# Minibinder recognition of a B box-type domain

The target is a B box-type domain-containing protein from Sulfolobaceae, and the sequence shown may be a single domain of it.

Target sequence: MKCEICEENISFFTCNLCGRQVCSNDYVTDKGICKVCEMSLCKLCQKHLSIGSCEICGNTVCEECTAYFDGARRICKNCYNKK

Starting design, a helical minibinder of 94 residues: SSLEELKRFLEEKVTSPEGRGKPYRIIKLAESLSKEELIEALEFIVELLEKKGGKYEKLANNIKEYLEGIRRRPEAFNQKEAIVLIKLAAILIN

The target's site combines a helical patch around Val36, a stretch from Leu49 to Ser53, and a segment from Phe69 to Arg73, with Glu4, Glu7 and Arg20 contributing charges. All structures here are models, and every effect on binding is a prediction drawn from them rather than a measurement. Edits are made to the binder, and each variant is compared with the baseline, the best design so far.

Variant 1. E81S replaces a glutamate that lies against target Gly52, hydrogen-bonds to Ser53 and forms a salt bridge with Arg74. The modelled interface improves, and this becomes the baseline. The serine gives up the salt bridge but still bonds to the target's Ser53 backbone. A small polar side chain probably fits more easily this close to the strand.

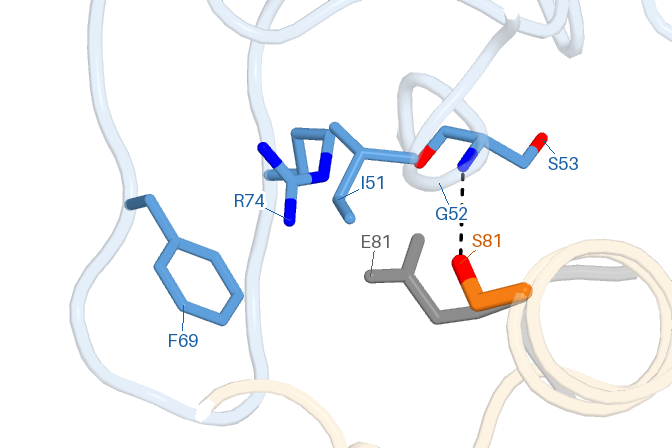
E81S near target Gly52, Ser53 and Arg74, with the old side chain gray, the new one orange and target residues blue. Here and below, any dashes link polar atoms that lie close in one sampled model; the description keeps to bonds found in a majority of the models.

Variant 2. E65D shortens a side chain resting on target Phe69 and Gly71, while I70E charges a position that grazes target Ala72. Binding is predicted to be severely impaired, and no reliable pose emerges. Lost packing or a disturbed binder helix could be responsible.

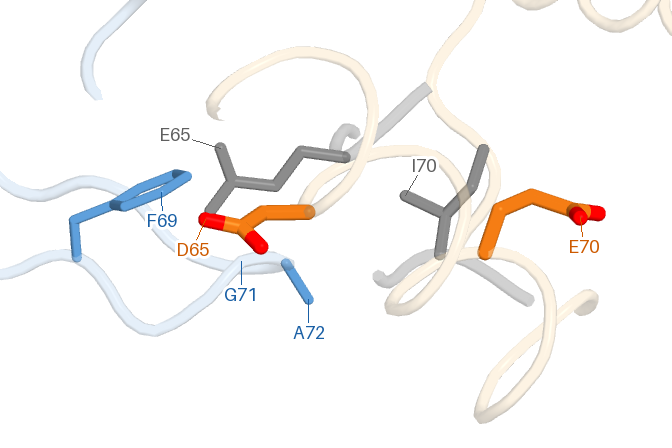
E65D and I70E beside target Phe69, Gly71 and Ala72.

Variant 3. A76L enlarges a loop alanine that sits against target Ala72. The modelled interface deteriorates sharply, leaving the binder's placement uncertain. There may be too little room for leucine.

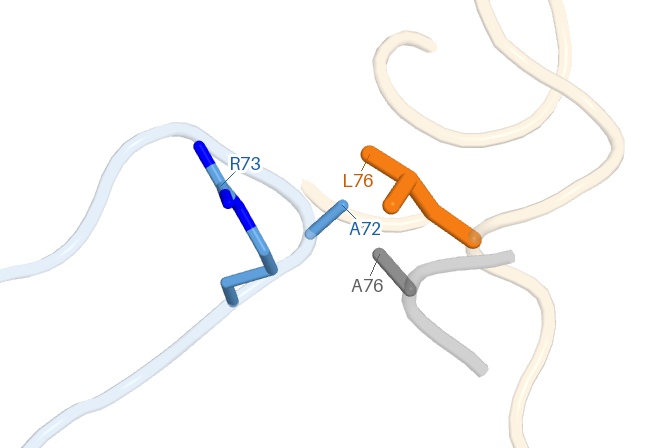
A76L with target Ala72 and Arg73.

Variant 4. I27L, V84Y and L85H alter residues that respectively touch target Met39, cover Ser50 to Gly52 and Thr60, and brush Ile51. Together they are predicted to destabilize the complex greatly, with no dependable pose. Crowding by tyrosine is plausible, though no edit is isolated.

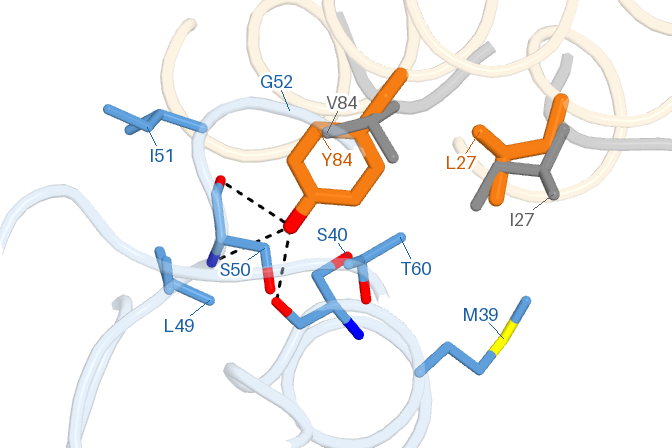
V84Y and I27L amid target Met39, Ser50, Ile51, Gly52 and Thr60.

Variant 5. Y66R exchanges a ring lying on target Ala72 for a positive side chain. The edit is predicted to impair binding strongly. The arginine reaches target Phe69 and the Ile51 backbone, but also approaches target Arg74. Repulsion and loss of the ring probably outweigh the new contacts.

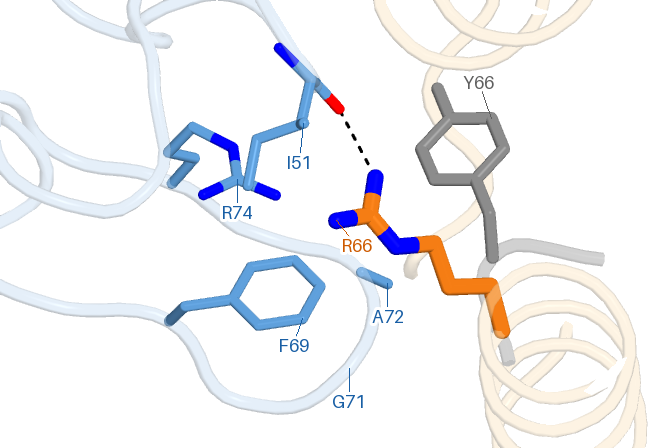
Y66R among target Ile51, Phe69, Ala72 and Arg74.

Variant 6. Y24D removes a tyrosine that contacts target Ile5, Val36 and Met39 and hydrogen-bonds to Asp26. R72F replaces an arginine at the fringe of target Asp70. The modelled interface deteriorates badly. The binder shifts, and neither new residue holds a contact. A short acid is probably ill suited to the tyrosine's largely nonpolar surroundings, although both edits may contribute.

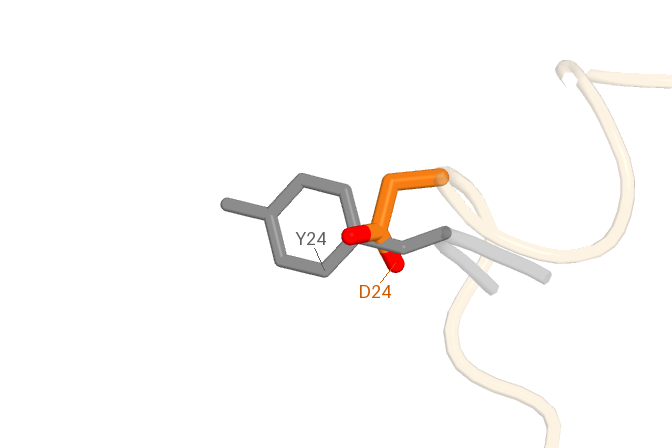
Y24D, with the baseline binder overlaid on the variant's model.

Variant 7. I93T changes a loop residue that only skims target Arg20. The complex is predicted to be destabilized. Threonine makes the same marginal contact, while binder Tyr24 and Ile27 lose interactions elsewhere. The local contacts do not explain the result.

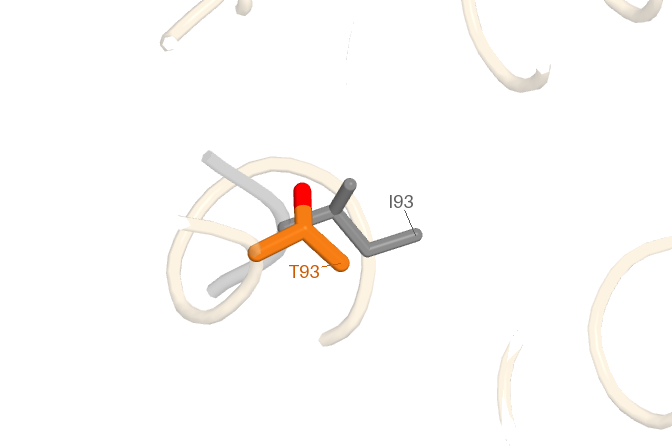
A close view of I93T on the binder.

Variant 8. I91G strips away a side chain nestled against target Val36, Cys37 and Leu49, at a position whose backbone bonds to target Arg20. A large loss of binding is predicted. The backbone bond survives but the packing disappears, suggesting that this hydrophobic patch needs filling.

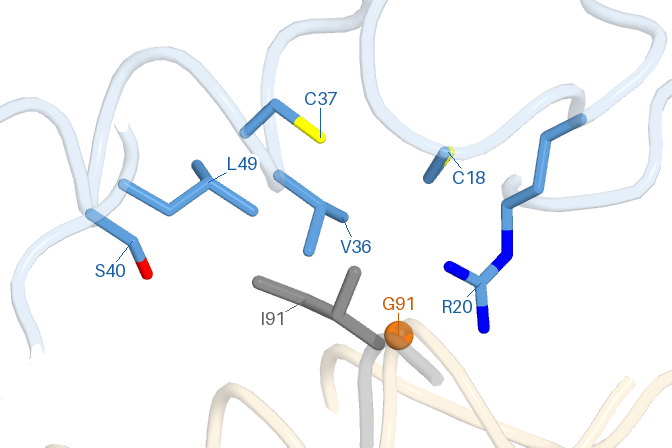
I91G facing target Arg20, Val36, Cys37 and Leu49.

Variant 9. R72I revisits the arginine with a glancing contact to target Asp70. Predicted binding is essentially unchanged, and the baseline stays. Isoleucine makes no lasting contact, so the arginine seems dispensable, which points toward Y24D as the main problem in variant 6.

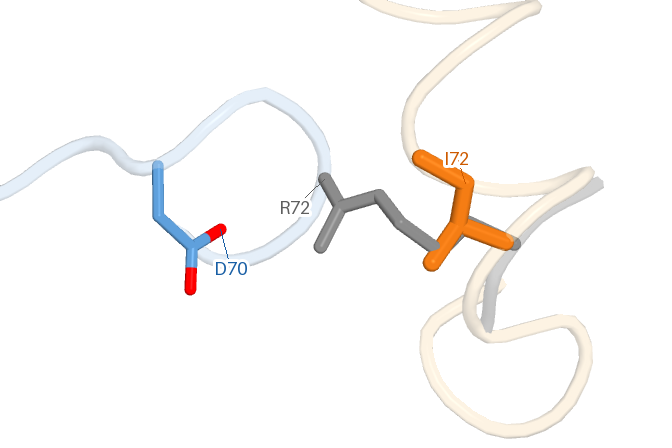
R72I near target Asp70.

Variant 10. I91L substitutes an isomer for the isoleucine on target Val36, Cys37 and Leu49. The modelled interface deteriorates markedly. Leucine retains the backbone bond and touches target Val36 and Cys37, but misses Leu49. Shape evidently matters here as well as hydrophobicity.

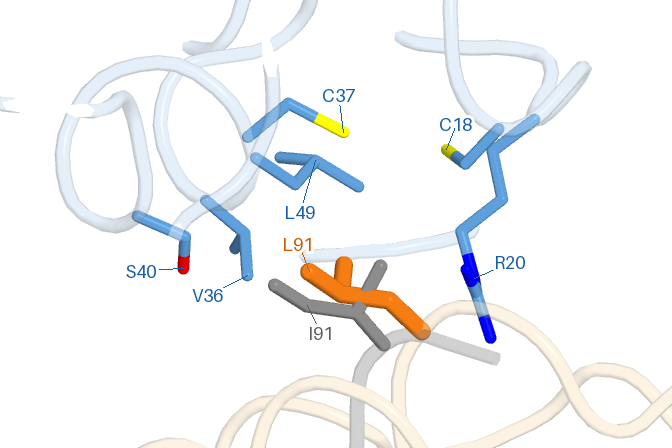
I91L facing target Val36, Cys37 and Leu49.

Variant 11. R20N removes a salt bridge to target Glu4, E65R reverses the charge over target Phe69 and Gly71, and N78T alters a residue just reaching target Ser53 and Glu55. The set is predicted to impair binding severely. In a shifted pose, binder Arg65 engages target Phe69, while the other new residues have no steady partner. The missing salt bridge is one possible cause.

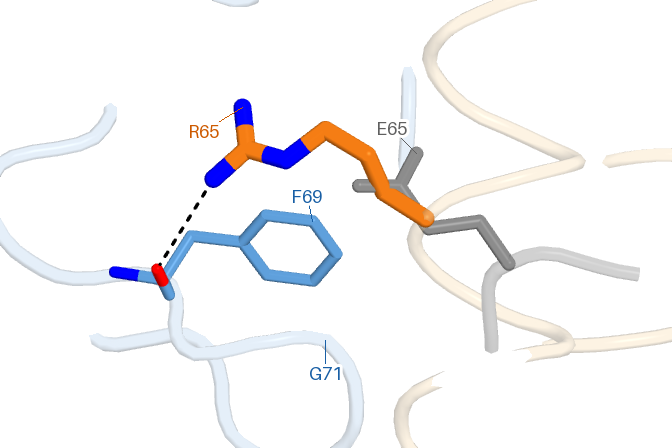
E65R beside target Phe69 and Gly71.

Variant 12. P23V replaces a helical proline on target Val36, and K87H changes a lysine at the margin of target Met39 and Ser40. The pair is predicted to stabilize the complex and is carried forward. Valine touches both target Val36 and Arg20, while histidine stays peripheral. Binder Arg20 gains hydrogen bonds to the backbone at target Cys18 and Arg20. Replacing proline may let this helix settle differently, but neither edit is tested alone.

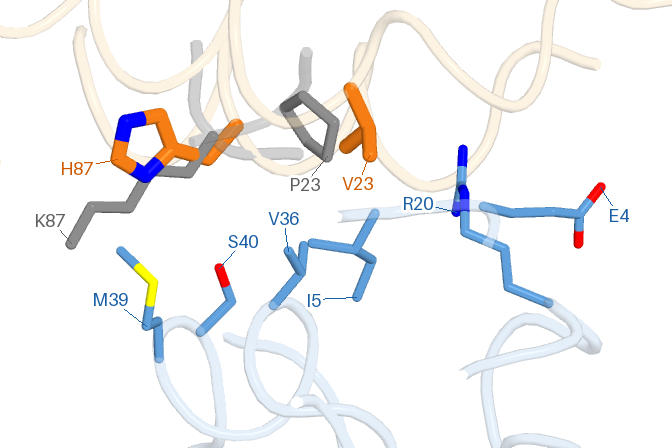
P23V and K87H with target Arg20, Val36, Met39 and Ser40.

Variant 13. V84T puts a hydroxyl on the residue covering target Ser50 to Gly52 and Thr60. The modelled interface holds about level, and valine is retained. Threonine loses target Thr60 but keeps the rest, probably because it shares valine's compact, branched shape.

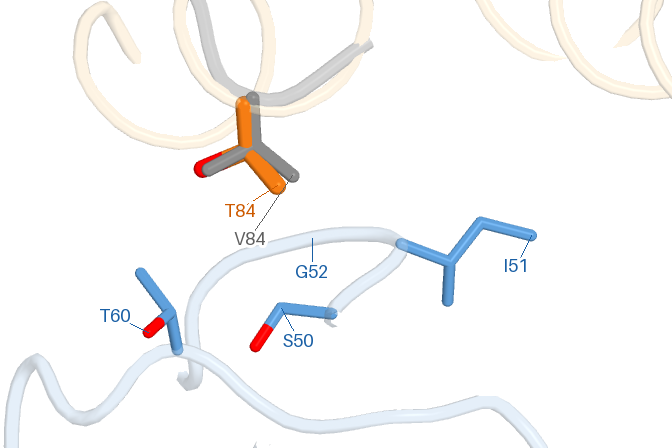
V84T against target Ser50, Ile51, Gly52 and Thr60.

Variant 14. E65I changes the glutamate on target Phe69 and Gly71, and L88R the leucine on target Leu49 and Ile51. Little change in binding is predicted, so neither is adopted. Isoleucine still touches target Phe69. Arginine lies along target Leu49 and bonds to the Ser50 backbone, perhaps compensating for the lost Ile51 contact.

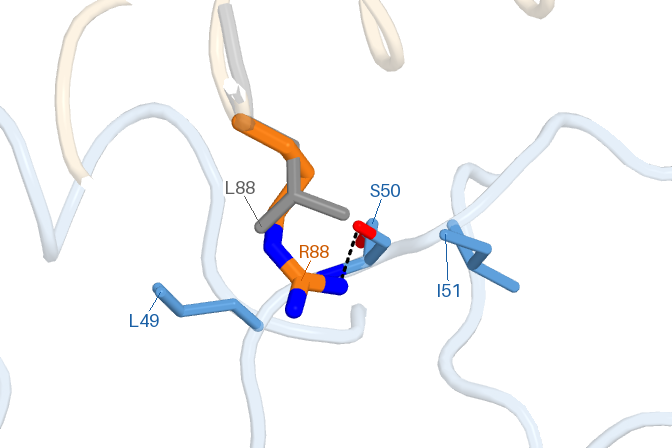
L88R with target Leu49, Ser50 and Ile51.

Variant 15. N62I replaces an asparagine against target Ile51, and S81I the serine bonded to the target's Ser53 backbone. Major destabilization is predicted, without a trustworthy pose. Isoleucine cannot supply serine's hydroxyl and may crowd the strand, but N62I could share the blame.

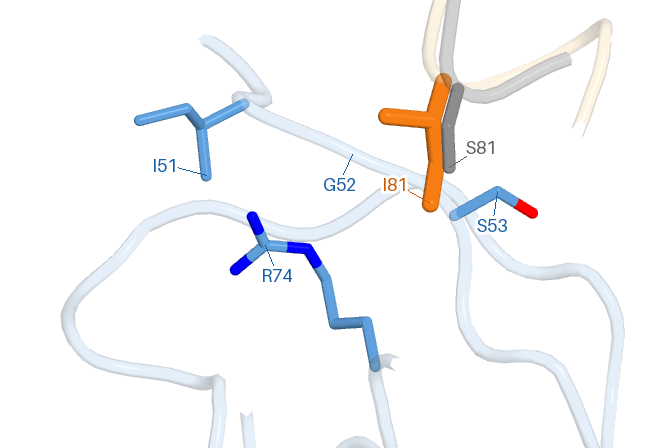
S81I, superimposed on the baseline's pose, near target Gly52, Ser53 and Arg74.

Variant 16. G69V and H87S alter residues that lightly touch target Gly71 and Ala72, and target Ser40, respectively. L88Q replaces the leucine on target Leu49 and Ile51. The modelled interface deteriorates drastically, and no convincing arrangement is found. Since arginine was tolerated at binder position 88, polarity there is an incomplete explanation, and added bulk at position 69 may matter.

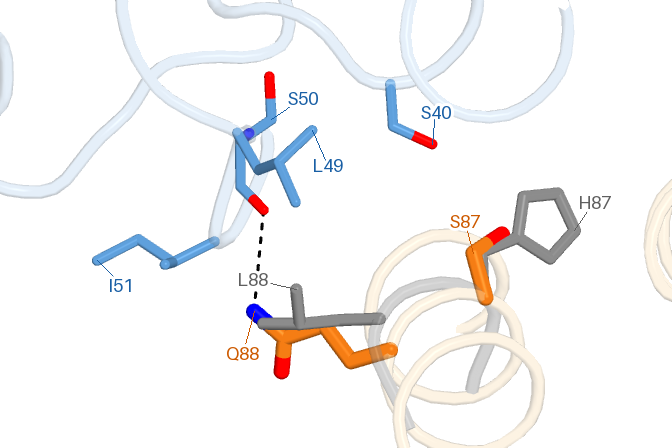
L88Q and H87S near target Ser40, Leu49 and Ile51.

Variant 17. V84S and I91A shrink the side chains over target Ser50 to Gly52 and Thr60, and over Val36, Cys37 and Leu49. They are predicted to impair binding greatly. Serine scarcely reaches the target, and alanine keeps only the backbone bond to target Arg20. As in variant 8, lost packing is the likely cause.

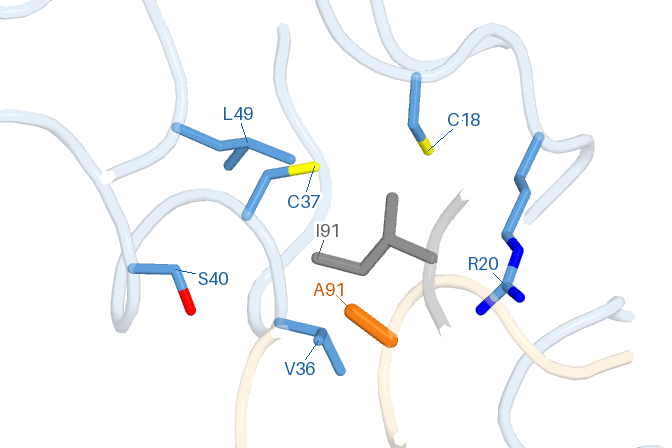
I91A opposite target Arg20, Val36, Cys37 and Leu49.

Variant 18. K13M removes a positive charge near target Arg20. G21S and Y24M change residues that, in this baseline, make only faint contact with target Glu4 and Glu7, and with Ile5, respectively. The modelled interface improves, and the baseline takes all three edits. Binder Ser21 now rests against target Glu4 and Glu7, and binder Met24 against target Ile5. Closer packing and reduced repulsion may both help, though their shares are unknown.

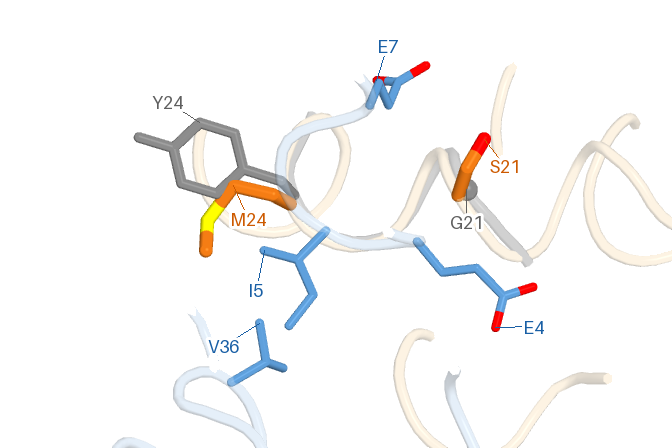
G21S and Y24M beside target Glu4, Ile5 and Glu7.

Variant 19. R20K replaces the arginine that pairs with target Glu4 and bonds to the Cys18 backbone. L88E and I91N replace hydrophobic residues on target Leu49 and Ile51, and on Val36 and Leu49. The complex is predicted to be heavily destabilized, and its geometry is unresolved. Polar groups probably suit this patch poorly, and lysine may not reproduce arginine's hydrogen bonds.

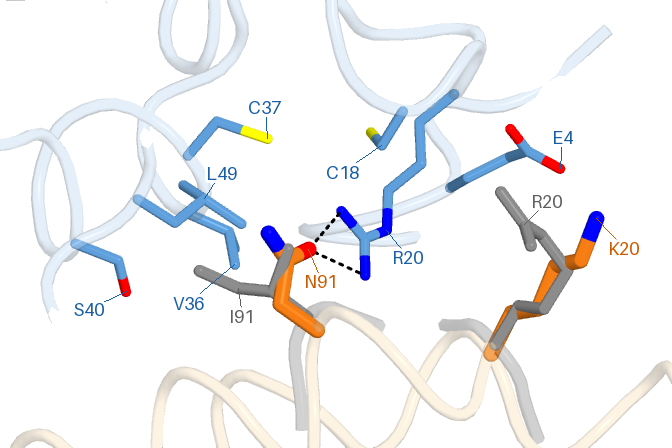
I91N and R20K with target Glu4, Cys18, Val36 and Leu49.

The best design overall is variant 18, carrying K13M, G21S, P23V, Y24M, E81S and K87H. Its interface is modelled with confidence, and it is predicted to bind far better than the starting design.

Final sequence: SSLEELKRFLEEMVTSPEGRSKVMRIIKLAESLSKEELIEALEFIVELLEKKGGKYEKLANNIKEYLEGIRRRPEAFNQKSAIVLIHLAAILIN

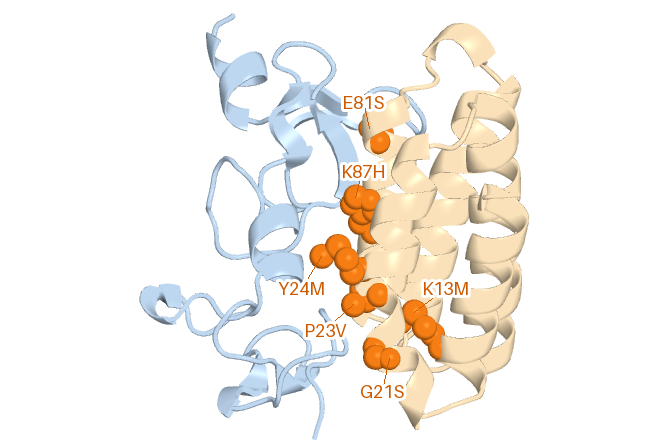
The final complex, with the target pale blue, the binder pale orange and the changed side chains as orange spheres.

The predictions favor closely fitted hydrophobic packing bordered by polar contacts. Binder position 91 is best served by isoleucine on target Val36 and Leu49. Position 84 suits compact, branched valine or threonine over target Ser50 to Gly52, and position 88 suits leucine, with arginine tolerated alongside E65I. Serine is favored at position 81, against the target's Ser53 backbone, as are tyrosine at 66 and alanine at 76.

At the target's acidic edge, the favored design pairs binder Arg20 with target Glu4, and binder Lys22 and Arg25 with target Glu7. Next to these, binder Ser21, Val23 and Met24 add packing, although each arrived with other edits. The predictions argue against shrinking or reshaping binder Ile91, adding bulk at position 76, placing positive charge at 66 near target Arg74, and probably introducing an acid at 24.